User: A tryptophan stands out among the aspartates at this site on an integron gene cassette protein from Hyphomicrobiales. What does an antibody Fv need to bind there?

The target is: MTNDIQTIDRKIAAFAVETFLKAGFLLGVNDGDTTTITRSRDAVAILSAMFTTDQDRLLVYRHCDNKYFGWVLFIYGNTGWDVINDYTGNIEGVMVAVGAYAQEFEPAAREC

The starting design is: VH: EVQLLESGGGLVQPGGSLRLSCAASGFTFSDHRMMWVRQAPGKGLEWVSGILIARGRTVYADSVKGRFTISRDNSKNTLYLQMNSLRAEDTAVYYCAYESFDFDTGTRTDIWGQGTMVTVSS VL: DIQMTQSPSTLSASVGDRVTITCRASQSIRSLLAWYQQKPGKAPKLLIYKASTLQSGVPSRFSGSGSGTEFTLTISSLQPDDFATYYCQQYGRYYTFGQGTKVEIK

A model of the two together, with the target as the first chain:
């Protein structure tokens, strides 16, 4: 039961990484204390820096000028539809897709 | 220049209600988590409540849960605290505040208002 | 639900003294600890964040150390402007303040 929830949380966070990279952003990872990677397009490196604590803040940078743009906070150990804790408004376009993916793991809402 | 200005404090009887406001200026209000912190006369700081950016999620200290409601109006750059069922122990100066955290540089900046006094007394 | 406990509650010191204030968290907060200074009638002022990083404009006589559950604020040579109340604050999971330490003139 707990492992299934953590697996869903990780799938949602990993989907966000892929979605931001496909949209052309660079990413960084803050684990709740330390920023361990910045301005990366390497999905393997980014994902390897994640999932070491109960949270990750995914830092979003524009590729054209490397400027910091926004963030999304994932808190693990919740149900899949709640893992997205908060995010800055300027990345809403990407987060719509991530939210839709997260809802695929919410069976009670889909039964209606 | 960044400013937070609390208002709406005053004298109220136990069991009464009061609504605090915090007017924000000089920053993009909608991009920040906001909070209320209180300090009873001669006592320490107590975090009361916080409100998130995108999810509209609110969080409360156990001492106020069920009685206080935090909210925000991004179109008016204003944070609110609705306080119901007030008790003598709610007597305090109430501050609104936020932290601005630049995760790229690791820099933290705090902005606090000057506070508004709420007195709950017969 | 992270509780923060400061000691001492009150500290008497003279100008020039080295002052040490400690703060204990009920569970690990890694380095997500801030120190505030507050003078009567004023809002708190951030001195230190991330346990040991001085906020811009804070004199170098202030320093912080610690990680996990034990943290220390040190004022290397107390100045007249430093008589105030000091609070620790965890910011890893929402916020919790310590009870405060009042630094008084001896």

Model: Every structure and outcome here is computed, so each verdict comes from a prediction, not an experiment. HC and LC mark the binder's heavy and light chains, each numbered sequentially, and unmarked residues are the target's.

That tryptophan, Trp71, initially touches HC Ile53 and HC Phe103. CDR-H2 lies along the strand carrying Asp86, CDR-H3 reaches Arg39, and CDR-L1 meets the loop at Asp31 and Gly32.

User: How does the HC Leu52 to Gln mutant stack up against the starting design?

Model: Roughly level in predicted binding. Leucine at this CDR-H2 position rests against Asp86. Glutamine keeps that contact and hydrogen-bonds to Asn85, apparently to little effect, so the starting design remains the running best.

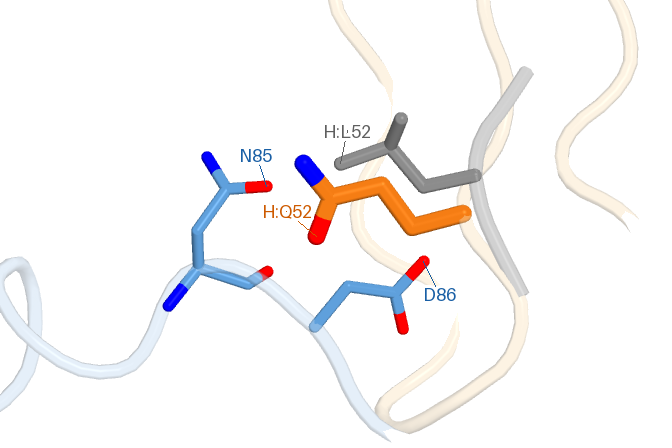
HC Leu52 to Gln beside Asn85 and Asp86, with the old side chain gray, the new one orange and target residues blue. Only one of the repeated predictions is pictured each time, with dashes for its possible hydrogen bonds; the discussion ignores those that don't recur across predictions.

User: Does HC Arg55 to Lys hurt binding?

Model: No, predicted binding is essentially unchanged. Lysine keeps arginine's hydrogen bond to the Ile84 backbone and leans on Ile84 instead of Tyr87. Either long, positive side chain seems to serve, and arginine stays.

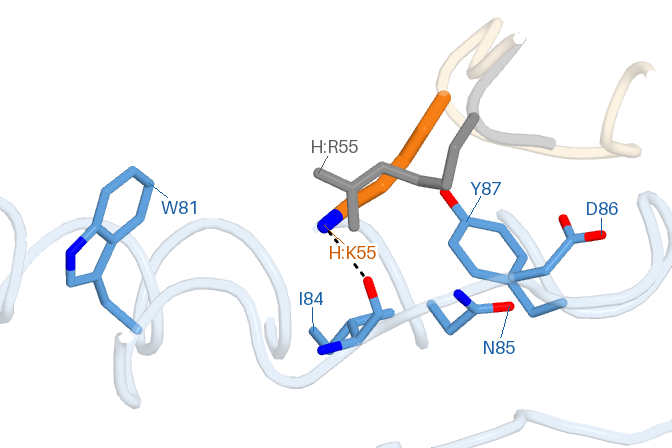
HC Arg55 to Lys near Ile84 and Tyr87.

User: True or false: HC Ile53 to Leu strengthens binding.

Model: False; modelled binding is about the same. Leucine preserves the packing against Trp71 and Asp86 and the backbone hydrogen bond to Asp86. It also reaches Tyr87 and Thr88, but the binder shifts and HC Arg55 loses its bond to Ile84. Isoleucine is retained.

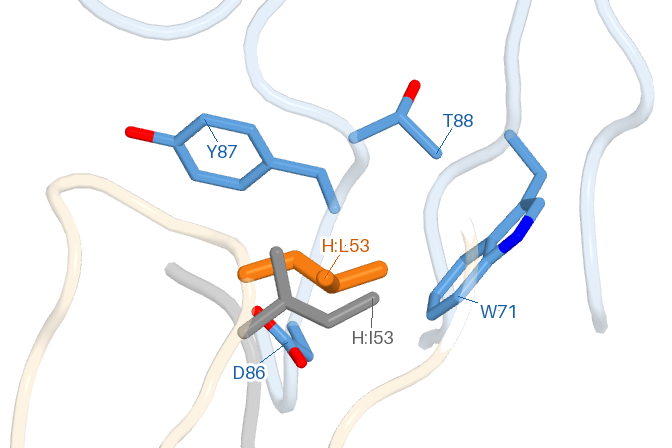
HC Ile53 to Leu among Trp71, Asp86, Tyr87 and Thr88.

User: Which direction does binding move with HC Leu52 to Lys?

Model: Upward, in the prediction. Where leucine only touched Asp86, lysine also lies against Asn85 and hydrogen-bonds to its backbone. Nearby, HC Arg55 trades its Ile84 bond for a salt bridge with Glu92. Since glutamine made no difference, the backbone bond or a positive charge near Asp86 may be what counts. This mutant becomes the running best.

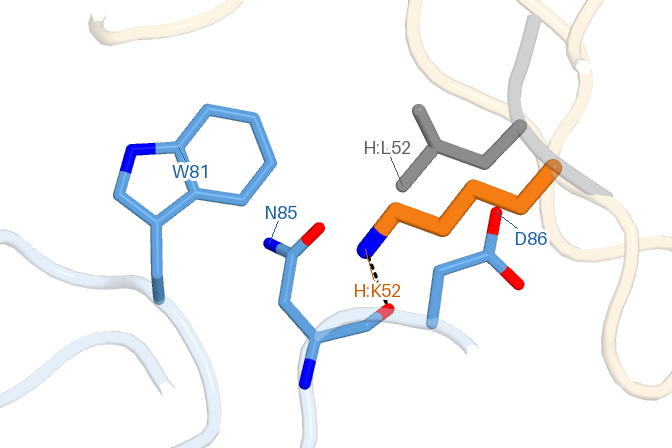
HC Leu52 to Lys beside Trp81, Asn85 and Asp86.

User: Is LC Leu32 to Arg a favorable change?

Model: Yes, it is predicted to be favorable. Leucine in this CDR-L1 position only touched Gly32. Arginine keeps that contact, forms salt bridges with Asp33 and Asp54, hydrogen-bonds to the Asp31 backbone and meets Gln55. Matching this acidic patch seems to outweigh the loss of the links from LC Ser31 to Asp33 and LC Arg93 to Asp54. The mutation is carried forward with HC Lys52.

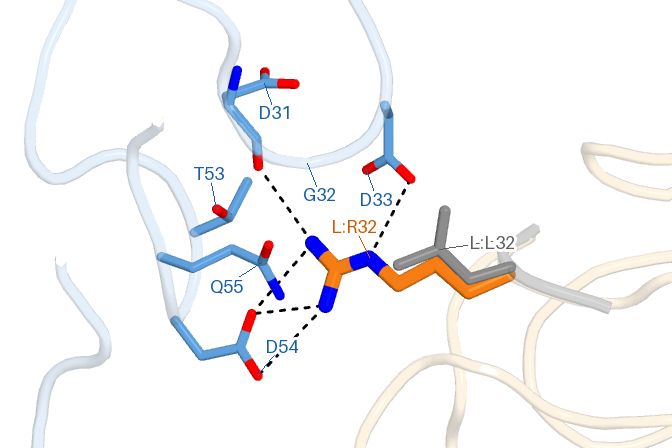
LC Leu32 to Arg among Asp31, Gly32, Asp33 and Asp54.

User: How does HC Ile53 to Arg with HC Phe103 to Tyr compare with the running best?

Model: Far behind it, as modelled. The isoleucine sat against Trp71, Tyr87 and Thr88, and the phenylalanine against Asn30, Arg57 and Leu59. The mutant cannot be placed reliably on the target, so there are no new contacts to interpret, and neither mutation can be singled out.

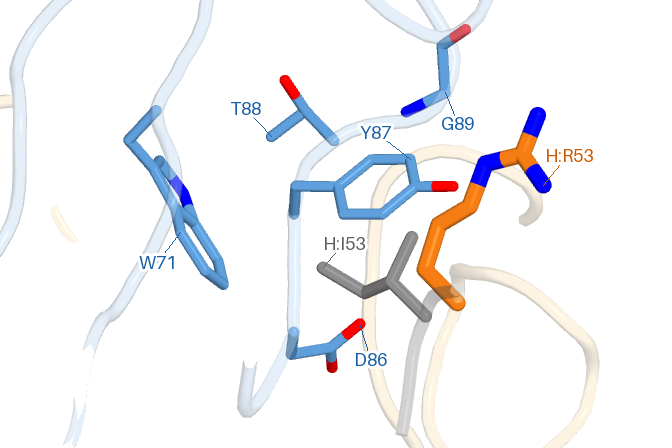
HC Ile53 to Arg, shown with Trp71, Asp86 and Tyr87.

User: Does HC Arg33 to Glu, together with HC Arg55 to Lys, hurt binding?

Model: No, computed binding hardly changes. In CDR-H1, HC Arg33 had a hydrogen bond to Asn85 and a salt bridge with Asp86, though it sat near the positive Arg57. Glutamate gives up those bonds and faces a like charge in Asp86. HC position 55 only grazes Tyr87 either way. The contacts don't explain this tolerance, and the pair is not kept.

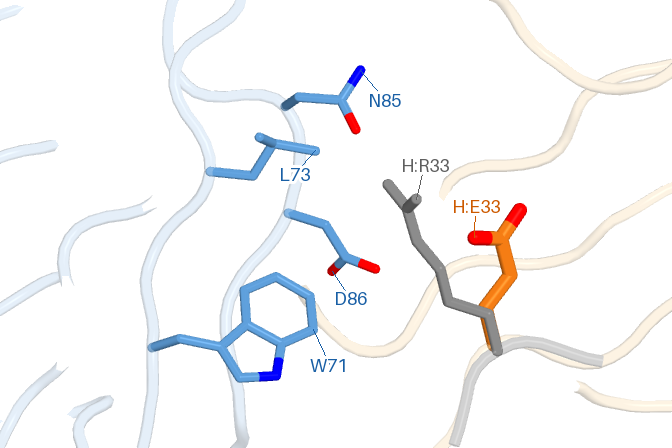
HC Arg33 to Glu near Trp71, Asn85 and Asp86.

User: True or false: LC Arg32 to Asn strengthens binding.

Model: False; predicted binding gets much weaker. Short, neutral asparagine just brushes Asp54, losing the salt bridges and the bond to the Asp31 backbone. LC Lys50 also lets go of the Asp33 backbone. The patch probably needs arginine's reach and charge.

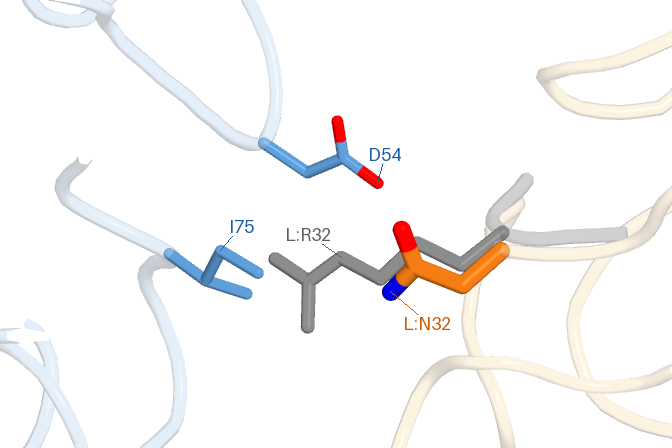
LC Arg32 to Asn with Asp54 and Ile75, the old binder laid onto the new pose.

User: Which way does binding move with LC Ser31 to Tyr?

Model: Nowhere; the prediction stays flat. Serine scarcely reaches Asp33, while tyrosine rests against it. That added contact seems insufficient, and the running best stands.

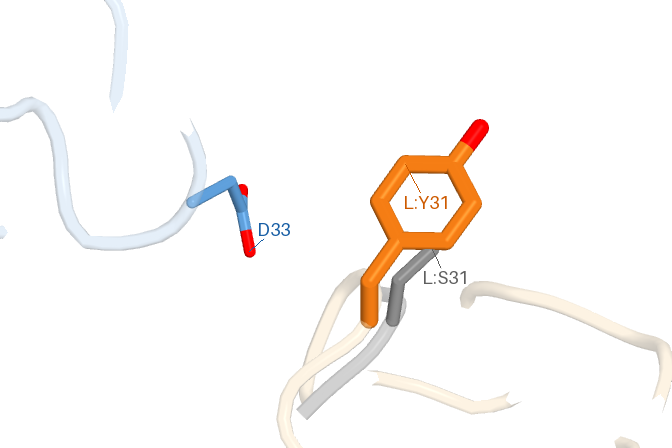
LC Ser31 to Tyr beside Asp33.

User: Is HC Lys52 to Ile with HC Asp104 to Glu favorable?

Model: No, the pair is modelled as unfavorable. Isoleucine touches Asp86 but loses lysine's hold on Asn85. In CDR-H3, glutamate preserves the salt bridge with Arg39 and adds contact with Tyr68. Losing the lysine is the likelier cause, though this mutant cannot separate the two.

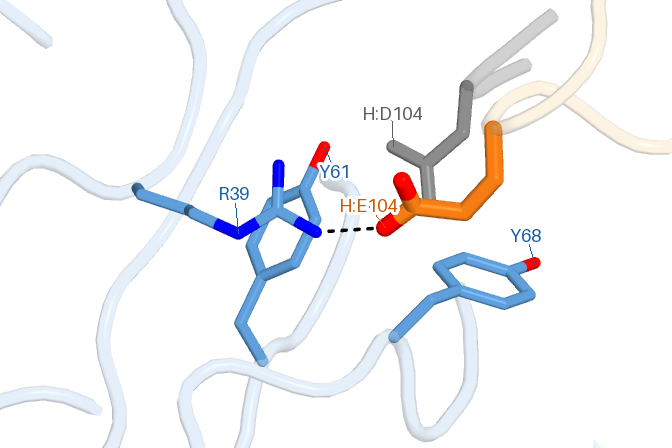
HC Asp104 to Glu near Arg39, Tyr61 and Tyr68.

User: How does HC Ile53 to Met with LC Arg30 to Ile stack up against the running best?

Model: Far behind it in predicted binding. Methionine keeps the contacts of HC Ile53 and adds packing against Asp86. LC Arg30 had a salt bridge with Asp33 and touched Thr53, whereas its replacement only skims Asp33 and Asp54. The more visible loss is in the light chain, but either mutation could contribute.

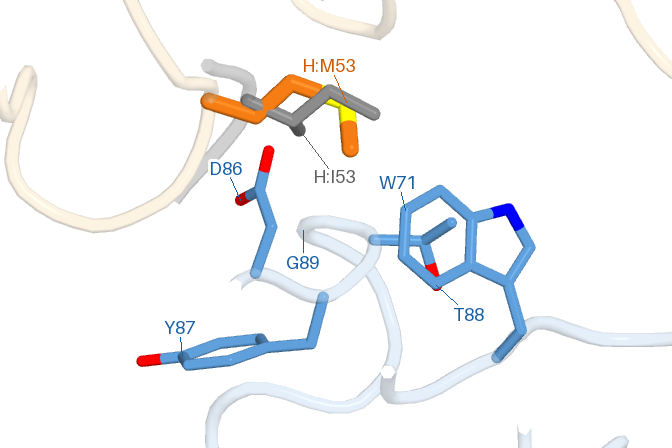
HC Ile53 to Met among Trp71, Asp86, Tyr87 and Thr88.

User: Does LC Arg32 to His hurt binding?

Model: Yes, it is predicted to hurt. Histidine touches Gly32 and hydrogen-bonds to its backbone, but the salt bridges with Asp33 and Asp54 disappear. Being shorter and mostly uncharged, it probably cannot tie those loops together.

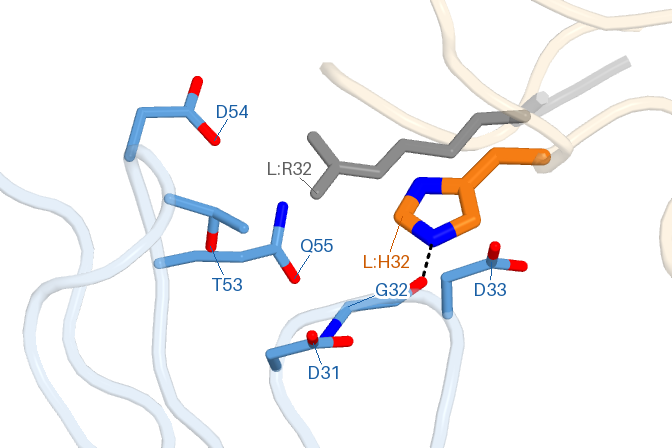
LC Arg32 to His among Gly32, Asp33 and Asp54.

User: True or false: LC Arg30 to Tyr with LC Ser31 to Tyr strengthens binding.

Model: True, modelled binding improves. LC Tyr30 gives up the salt bridge with Asp33 but keeps touching Thr53, settles against Asp54 and hydrogen-bonds to that residue's backbone. LC Tyr31 lies against Asp33, which serine hardly reached, and bonds to it through its own backbone. LC Arg32 gains hydrogen bonds to Gly32 and Thr53, as does LC Gly92 to Gln55.

Because LC Ser31 to Tyr was neutral alone, the gain appears to need LC Tyr30, by itself or with its neighbor. Both tyrosines join the running best.

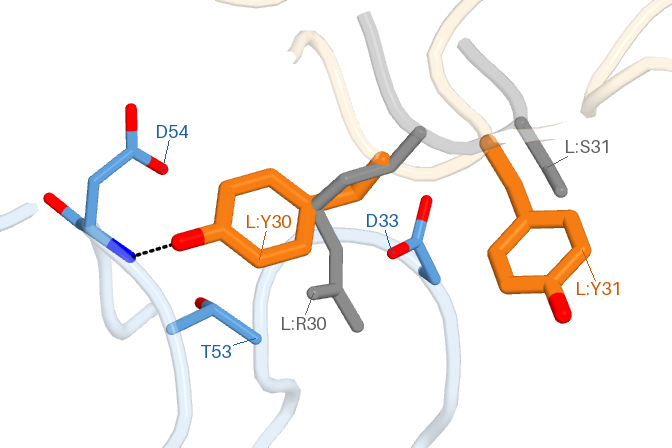
LC Arg30 to Tyr and LC Ser31 to Tyr beside Asp33, Thr53 and Asp54.

User: Which direction does binding move with HC Ile53 to His?

Model: Sharply downward, in the prediction. Histidine still touches Trp71 and Thr88 but loses Tyr87, and a side-chain hydrogen bond to Asp86 replaces the backbone one. HC Arg55 also loses its bond to Tyr87. Given that leucine was tolerated, a polar ring probably fits between these aromatics less well than an aliphatic chain.

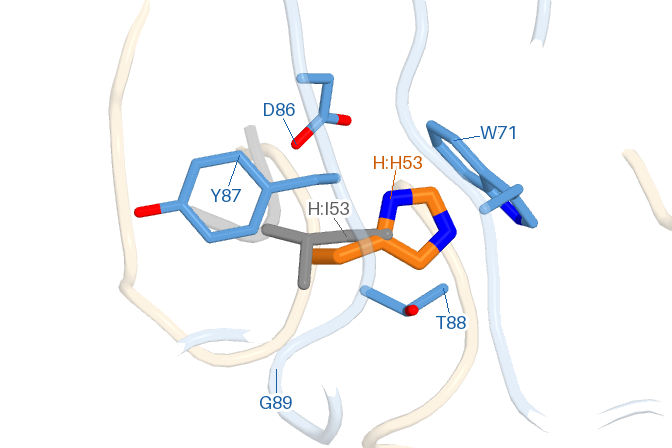
HC Ile53 to His among Trp71, Asp86, Tyr87 and Thr88.

User: Is LC Arg32 to Glu a favorable change?

Model: No, it is predicted to be strongly unfavorable. Arginine's network of salt bridges and hydrogen bonds gives way to a faint contact with Gly32. LC Tyr31, LC Gly92 and HC Arg57 lose hydrogen bonds too. The target's aspartates likely repel the new negative charge.

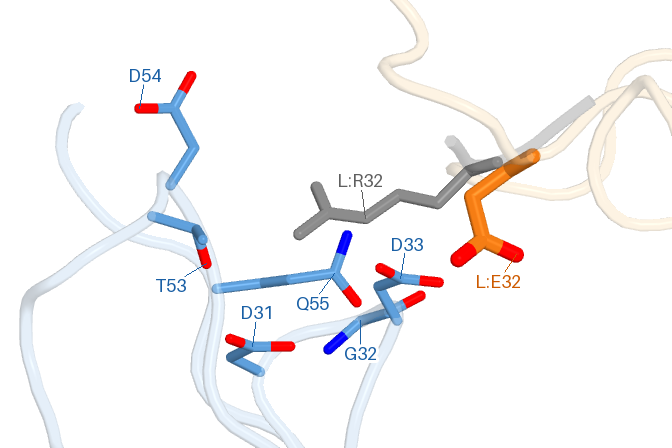
LC Arg32 to Glu among Asp31, Gly32, Asp33 and Asp54.

User: How does HC Asp104 to Glu with LC Gln55 to Leu compare with the running best?

Model: Roughly level, as computed. Either acid forms the salt bridge with Arg39, and LC position 55, in CDR-L2, has no lasting contact with the target before or after. Neither mutation is kept. The result adds to the suspicion that losing HC Lys52 caused the earlier setback involving HC Glu104.

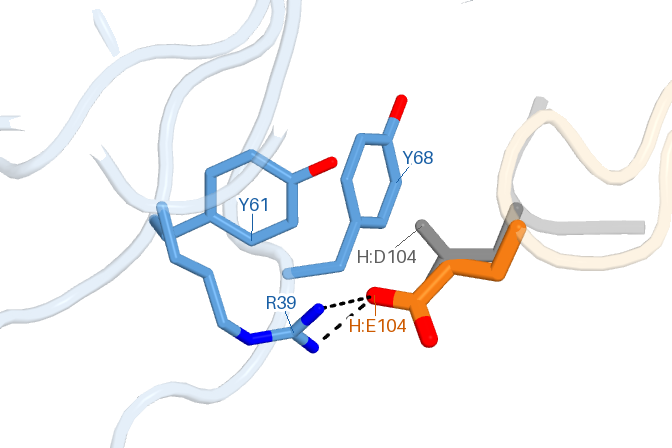
HC Asp104 to Glu beside Arg39, Tyr61 and Tyr68.

User: Does HC Asp104 to Trp hurt binding?

Model: Yes, predicted binding weakens. Tryptophan lies against Tyr61 and Tyr68 but forfeits the salt bridge with Arg39. With glutamate tolerated, negative charge seems to matter more here than aromatic packing.

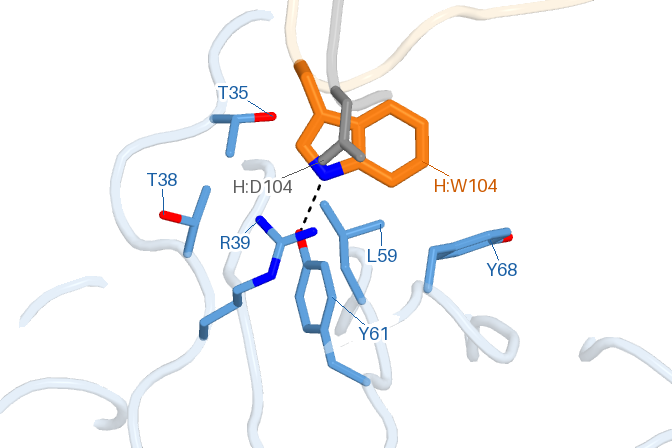
HC Asp104 to Trp near Arg39, Tyr61 and Tyr68.

User: Which design is best overall?

Model: The one combining HC Leu52 to Lys, LC Arg30 to Tyr, LC Ser31 to Tyr and LC Leu32 to Arg. It is predicted to bind far better than the start, with a confidently modelled interface.

Its sequence is: VH: EVQLLESGGGLVQPGGSLRLSCAASGFTFSDHRMMWVRQAPGKGLEWVSGIKIARGRTVYADSVKGRFTISRDNSKNTLYLQMNSLRAEDTAVYYCAYESFDFDTGTRTDIWGQGTMVTVSS VL: DIQMTQSPSTLSASVGDRVTITCRASQSIYYRLAWYQQKPGKAPKLLIYKASTLQSGVPSRFSGSGSGTEFTLTISSLQPDDFATYYCQQYGRYYTFGQGTKVEIK

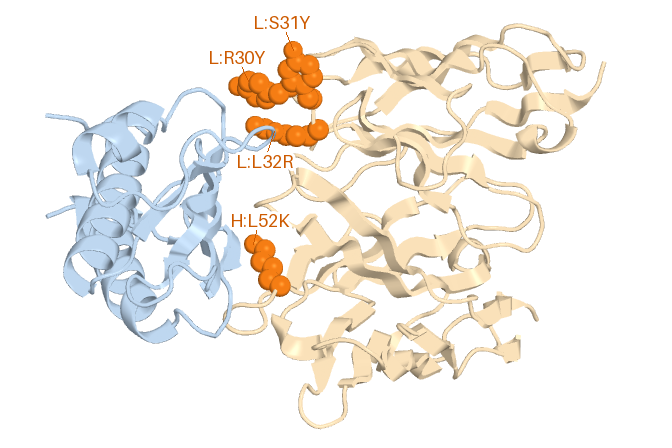
The whole final complex, with the target pale blue, the binder pale orange and side chains that differ from the start as orange spheres.

User: What does this target want from a binder?

Model: The predictions favor a long, positive side chain between Asp33 and Asp54, supplied by LC Arg32, with tyrosines at LC positions 30 and 31 lying against the same loops. Along the strand from Asn85 to Tyr87, they favor lysine at HC position 52 and an aliphatic residue, isoleucine or leucine, at HC position 53 beside Trp71. HC position 104 does best with an acid facing Arg39. HC positions 33 and 55 appear more forgiving.

The predictions argue against shorter neutral or acidic residues at LC position 32, histidine at HC position 53, and trading the Arg39 salt bridge for aromatic bulk. Arginine and methionine at HC position 53 remain suspect, though each appears only alongside another mutation.